Side chain choices for a nanobody against human STARD6

The target was human StAR-related lipid transfer protein 6 (STARD6), a member of the START domain family. The site centered on an exposed strand, with a helical region and several loops nearby.

Target sequence: MDFKAIAQQTAQEVLGYNRDTSGWKVVKTSKKITVSSKASRKFHGNLYRVEGIIPESPAKLSDFLYQTGDRITWDKSLQVYNMVHRIDSDTFICHTITQSFAVGSISPRDFIDLVYIKRYEGNMNIISSKSVDFPEYPPSSNYIRGYNHPCGFVCSPMEENPAYSKLVMFVQTEMRGKLSPSIIEKTMPSNLVNFILNAKDGIKAHRTPSRRGFHHNSHS

Starting nanobody (VHH, 123 residues): QVQLVESGGGMVQPGGSLRLSCAASGFTFDSYGMSWVRRAPGKGPEWVSTISFRGSRTSYADSVKGRFTISRDNAKNTLYLQMNSLKPEDTALYYCAKEQYYLFSGTYSFQVWGQGTQVTVSS

Predicted complex (target, then binder):
């Protein structure tokens, strides 16, 4: 399996979603965060677009979003977020395990995702991902193995204030298992608003100087 | 707390070999891919190699491919780097890492839990 080729193709698909203005229906607006959806072309379900403004530069926001070591401290939707293999400097494989959702109606899923980062002109940064077959980590009976179709983050400068970022997130998750489509459609928009709010809170806490020694710690 | 202790560095002539070790503690070692990262004098950090959490897959930077071999012993919580055919440009402080990050600001960042081990290749 050529993971680099898959990663590059996935980034192009996410870029395509970001350029596409047609067919989106707004399904929730809350606290200046907009969630839109349309039918997925990858599976029977929805592609979601989530948009909000983050008071942070695109470069720093992008670094914060992809850093695996801090992810579970702010992403309340996850139990586990581990890098299990790195392909090269900008491409890695992670294992995630979700919390339950919808007051327990959606049990935890696990995912094996290929993650790729790419910088574009105009300080637009993309973190794209897609589930891949990684035989070293087969599905287990502990979790339903979900599948992320092409998804990710687009971080670009806010036009009126380039020190702030416009964050656009694409989510295309096949949850698998025996779930009513209506429970996913009913709960996903609120969960996506909460993801953006939690990211805003997390990046604000990351600016607090209590952590500056981690990069240069003395050791025994 | 996470602790990584690198060892096995030293001074060697061009063409020589060294084997680095990294003793890990404070986390579930076999749940993570592990990497070697190096920092040459006056330069930012450079990713060298990664091994998957069970050790069945490896990846290498182009600059070291064919010369370096990463391995791990999950029973001993130890990561290794066998370095052969060493060149002066391999001179650097070598760190093992549980995680590393490519910053969109233009450099690598990684959390340093050990002091690293110095490798010096000179005639």

All structures and outcomes here were computed, and none was measured. Numbering runs sequentially along each chain and follows no antibody scheme.

In the starting model, the binder's CDR1 and CDR2 lay along the target strand from Asn82 to Asp88, with CDR2 also reaching the target loop holding Phe134, Glu136 and Tyr137. CDR3 covered the target's largely helical stretch from Ala59 to Gly69.

The first variant carried Gly33→Ser, Gln100→Phe and Phe104→Tyr, and the prediction was that it probably bound less readily than the start. Originally, the binder's Gly33 made a backbone hydrogen bond with target Met83, Gln100 engaged target Arg86, and Phe104 rested against target Ala59, Arg119 and Asn125. The variant had no reliable pose, so its new contacts were unknown and no single replacement could be blamed.

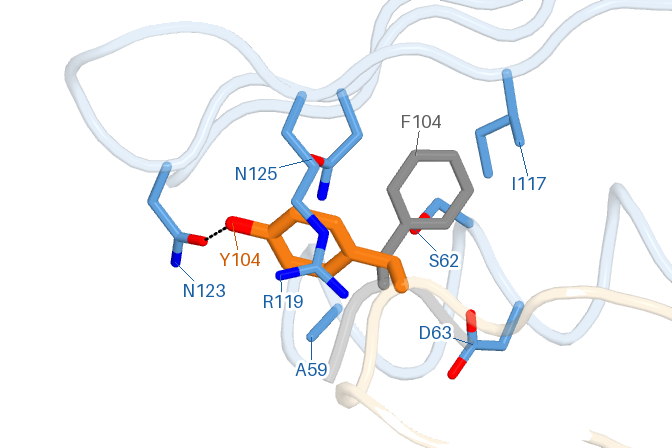
Phe104→Tyr is shown near target Ala59, Asp63, Arg119 and Asn125, with the old side chain gray, the new one orange and target residues blue. These views use one predicted model apiece and draw its polar contacts as dashes; the discussion ignores those that don't recur across predictions.

The predicted effect of Thr58→Asp, Tyr102→Val and Ser105→Trp, again on the starting design, was a reduction in binding. All three original residues only grazed the target: Thr58 at His85, Tyr102 around Tyr66, and Ser105 at Ala59 and Asp63. Such light contacts did not explain the loss, and the variant could not be placed with confidence.

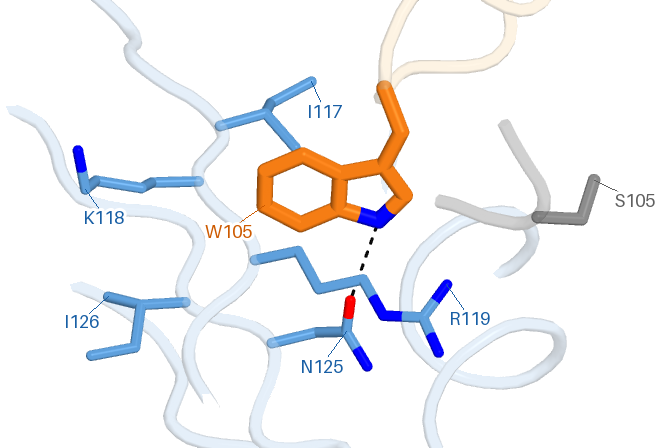
Ser105→Trp is shown near target Ile117, Lys118, Arg119 and Asn125, with the old binder laid onto the new pose.

Gly33→Leu, Arg57→Met and Ser109→Leu were evaluated together, and the computed call against the start was neutral. Leu33 lay against target Met83, Val84 and His85 but lacked glycine's backbone hydrogen bond. Met57 kept arginine's contacts with target His85 and Phe134 and added Phe3, while Leu109 newly reached target His215. The pose shifted and binder Tyr32 lost target Asn82, so gains and losses may have canceled. The start remained the best design so far.

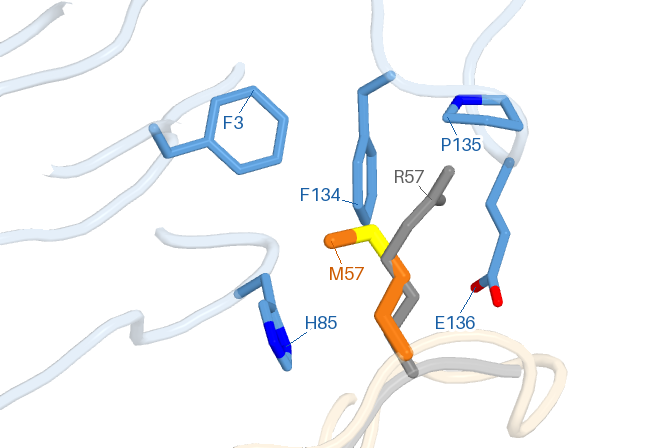
Arg57→Met is shown with target Phe3, His85, Phe134 and Glu136.

Judged against the start, Gly33→Ala, Phe53→Trp and Arg57→Ser conferred improved predicted binding. Ala33 kept the backbone bond to target Met83 and added packing against Met83, Val84 and His85. Trp53 had the same target partners as phenylalanine: Val84, Glu136 and Tyr137. Ser57 stayed against target His85 and Phe134 and gained hydrogen bonds to Glu136. A snug methyl group and a short hydrogen bond donor both plausibly helped, though neither was isolated. Despite some losses, including binder Tyr32's hydrogen bond to target Asn82, all three replacements were carried forward.

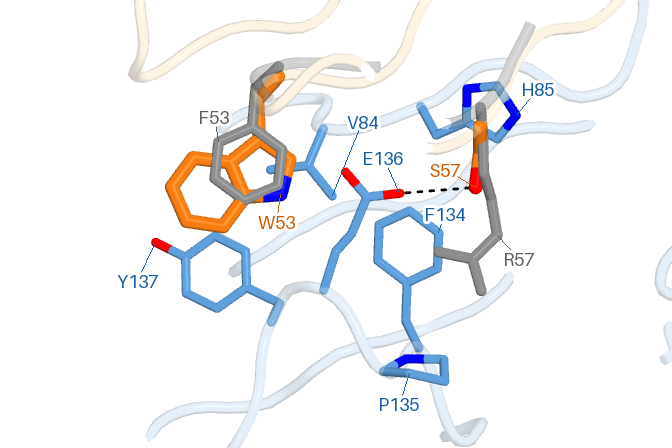
Phe53→Trp and Arg57→Ser are shown with target Val84, His85, Phe134, Glu136 and Tyr137.

Introducing Ala33→Ser and Ser57→Arg into this new design sharply decreased its predicted affinity, and no dependable pose emerged. Serine put a polar group where alanine had packed against the target strand, and arginine removed the hydroxyl that had bonded to target Glu136. Either could have mattered.

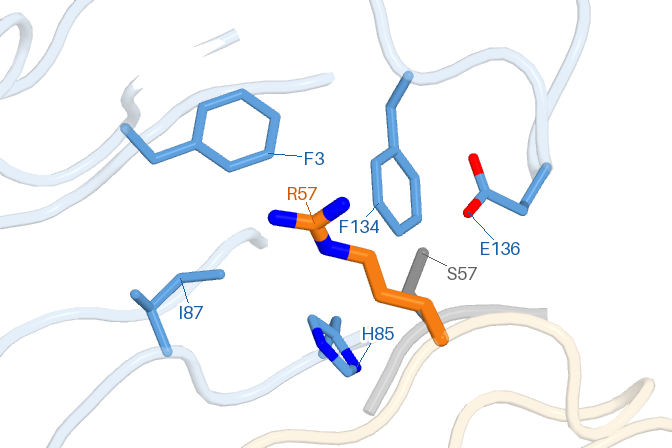
Ser57→Arg is shown with target His85, Ile87, Phe134 and Glu136.

Glu99→Lys came out as making little difference to predicted affinity and was not kept. In the best design so far, Glu99 only brushed target Gly69. Lys99 instead hydrogen bonded to the backbone of target His206, with the binder in a different pose. The tie therefore said little about whether the original site accepted a positive charge.

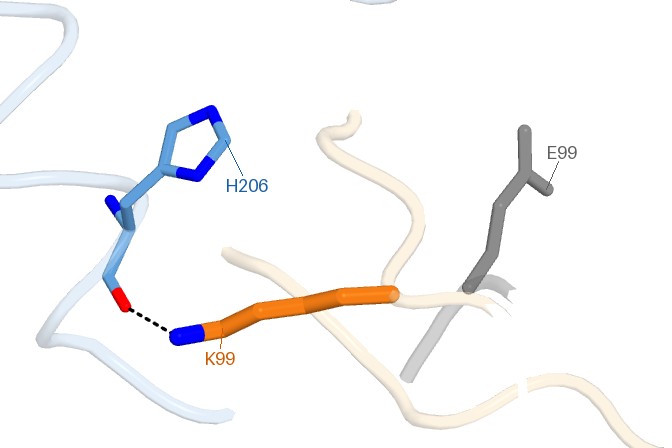
Glu99→Lys is shown with target His206, with the old binder laid onto the new pose.

With Ala33→Thr, Trp53→Phe and Ser57→Arg, the binder was predicted to bind far less readily than the best design so far. It had no trustworthy pose. Two replacements restored starting residues, giving up the Ser57 hydroxyl beside target Glu136, while branched threonine may have crowded the target strand where alanine had fitted. Their contributions could not be separated.

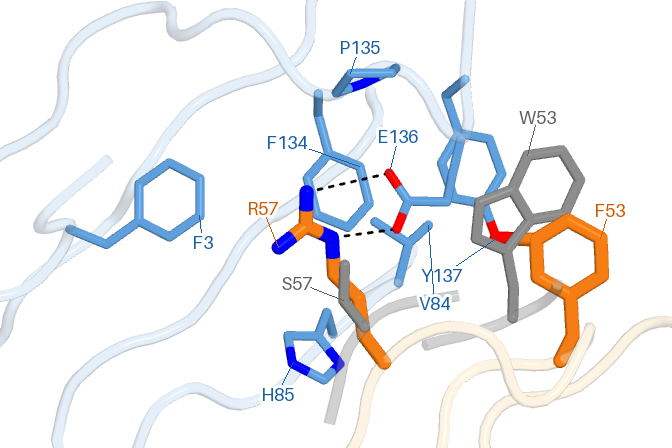
Ser57→Arg and Trp53→Phe are shown with target Val84, His85, Phe134, Glu136 and Tyr137.

The modelled effect of Glu99→Tyr, against the best design so far, was a large reduction in binding. Losing glutamate's faint contact with target Gly69 seemed too little to account for that. The ring may have been hard to accommodate, but the pose was too uncertain to show it.

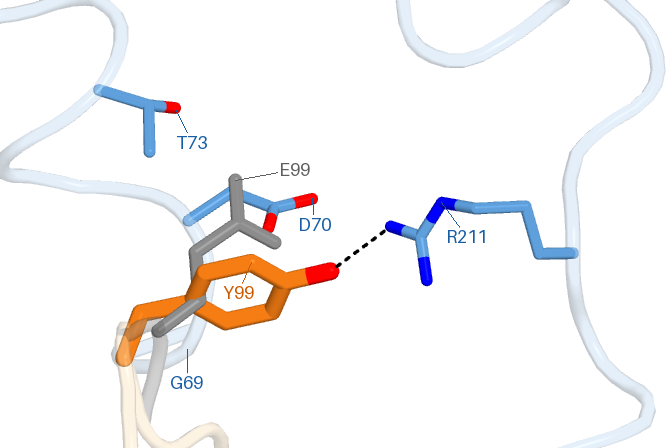
Glu99→Tyr is shown near target Gly69, Asp70, Thr73 and Arg211, with the old binder laid onto the new pose.

Glu99→Asp was evaluated next, and the prediction was strongly favorable. Where glutamate had hardly engaged the target, Asp99 sat against target Thr68 and hydrogen bonded to it. Binder Tyr32 also regained its bond to target Asn82. Since the charge was unchanged, the likely advantage was geometry, with a side chain one methylene shorter presenting its carboxylate better to threonine. Asp99 was carried forward.

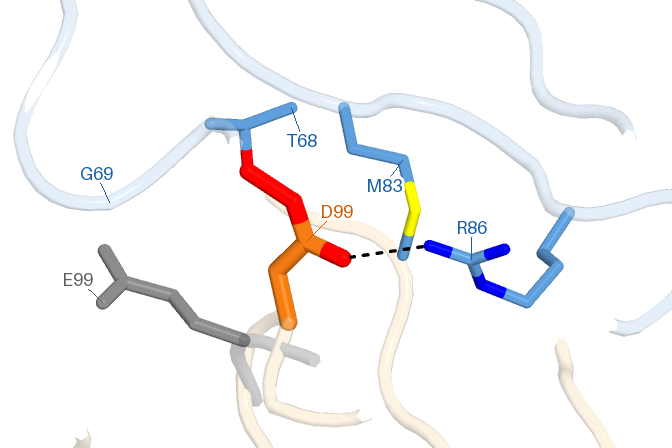
Glu99→Asp is shown with target Thr68, Gly69, Met83 and Arg86.

Judged against the Asp99 design, Ala33→Ile conferred greatly diminished predicted binding, with no credible pose. Alanine had fitted against target Met83, Val84 and His85 while its backbone bonded to Met83. Isoleucine branches right beside the backbone and may have prevented that close approach. Leucine, which branches farther out, had been tolerated earlier, but alongside other replacements and without the backbone bond.

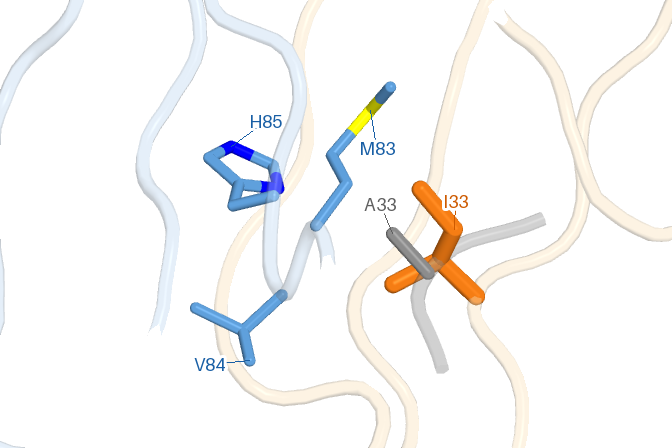
Ala33→Ile is shown with target Met83, Val84 and His85.

Introducing Arg54→Ser into the best design so far greatly increased its predicted affinity. Arginine had made only glancing contact with target Glu136 in that design, despite their opposite charges, whereas Ser54 hydrogen bonded to it. A short hydroxyl probably reached this nearby carboxylate more easily than a long, flexible side chain could. Ser54 was kept.

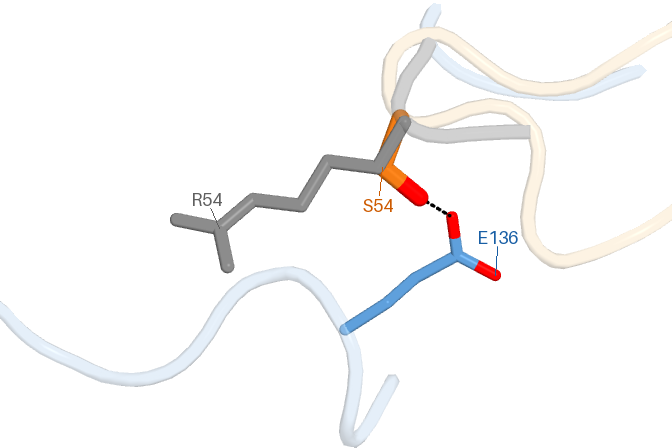
Arg54→Ser is shown with target Glu136.

Ser31→Tyr, made on the Ser54 design, registered as roughly neutral for predicted affinity. Both side chains merely skimmed target Asn82, Met83 and Val84. The pose shifted, adding hydrogen bonds to the target's C-terminal tail while binder Asp99 lost its packing against target Thr68. The larger ring found no close partner, and it was not retained.

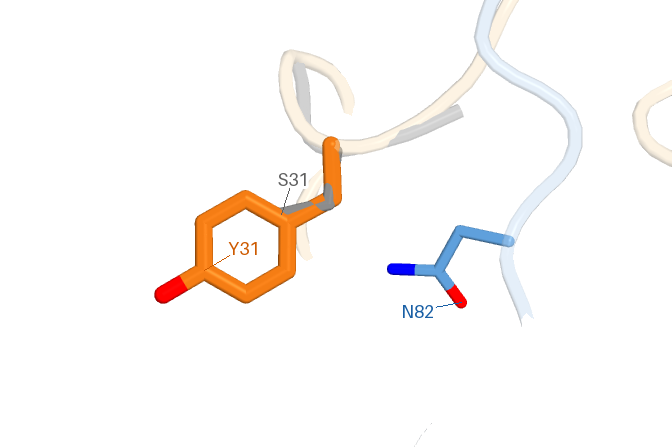
Ser31→Tyr is shown with target Asn82.

With Asp99→Phe, the binder was expected to bind far less readily than the best design so far. The model could not settle on a pose. Phenylalanine had no way to reproduce aspartate's hydrogen bond to target Thr68, and together with the tyrosine result this suggested that aromatic rings suited the position poorly.

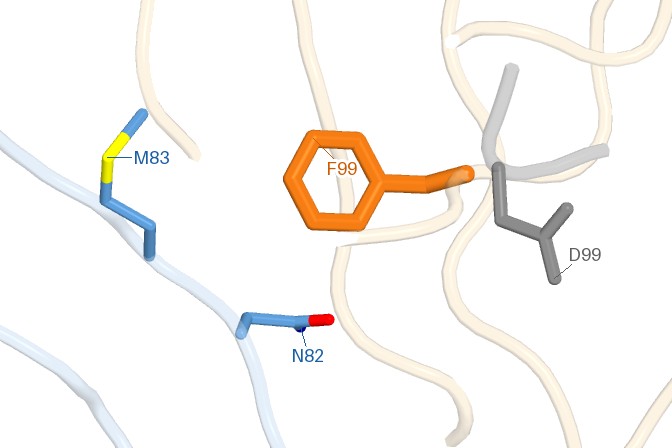
Asp99→Phe is shown near target Asn82 and Met83, with the old binder laid onto the new pose.

The computed effect of Trp53→Leu, against the best design so far, was a large reduction in binding. Leucine still touched target Val84 and Tyr137 but lost tryptophan's packing against Glu136 and its backbone bond with Val84. Binder Tyr32 also lost target Asn82, and Ala33 lost its backbone bond with target Met83. The broad ring may therefore have helped seat both CDR1 and CDR2 along the strand.

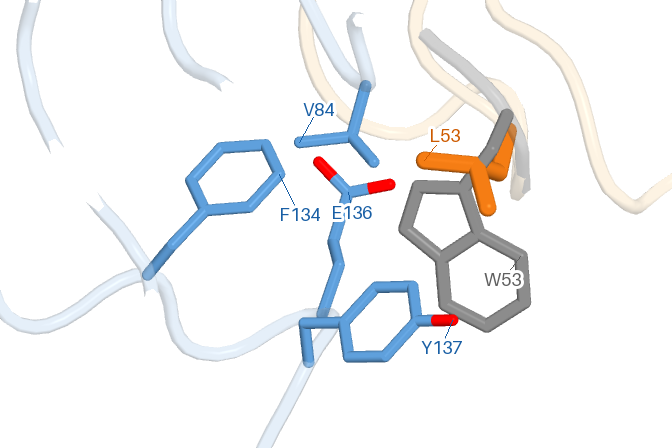
Trp53→Leu is shown with target Val84, Phe134, Glu136 and Tyr137.

The best design overall carried Gly33→Ala, Phe53→Trp, Arg54→Ser, Arg57→Ser and Glu99→Asp. It was predicted to bind far better than the start, with a confidently modelled interface.

Final sequence: QVQLVESGGGMVQPGGSLRLSCAASGFTFDSYAMSWVRRAPGKGPEWVSTISWSGSSTSYADSVKGRFTISRDNAKNTLYLQMNSLKPEDTALYYCAKDQYYLFSGTYSFQVWGQGTQVTVSS

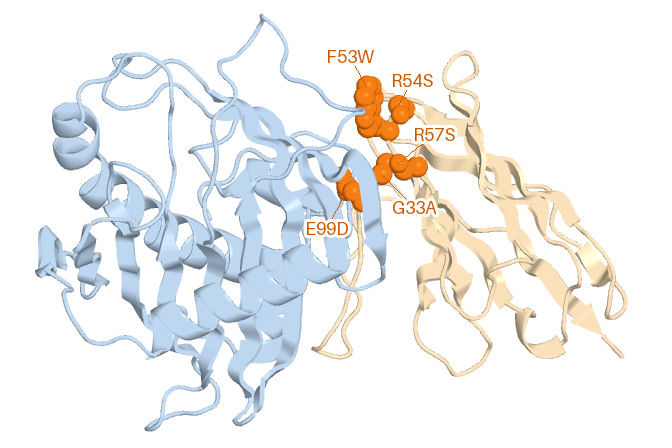
The whole final complex is shown with the target pale blue, the binder pale orange and the side chains that differ from the start as orange spheres.

For this target, the predictions favored a binder lying close along the exposed strand, with backbone bonds from binder positions 33 and 53 to target Met83 and Val84. That went with a small alanine at 33 and a broad aromatic at 53. They also favored short hydroxyl side chains at binder positions 52, 54 and 57 around target Glu136, and a short acid at 99 for target Thr68. Supporting contacts came from binder Tyr32 on target Asn82, from Trp47, Thr50 and Ser59 along target Arg86 to Ser89, and from Phe104 and Ser105 around target Ala59 and Asp63.

The predictions argued against isoleucine at binder position 33, leucine at 53, arginine at 54 and aromatic rings at 99. Serine or threonine at 33 and arginine at 57 also looked best avoided, though they were judged only in combination with other replacements.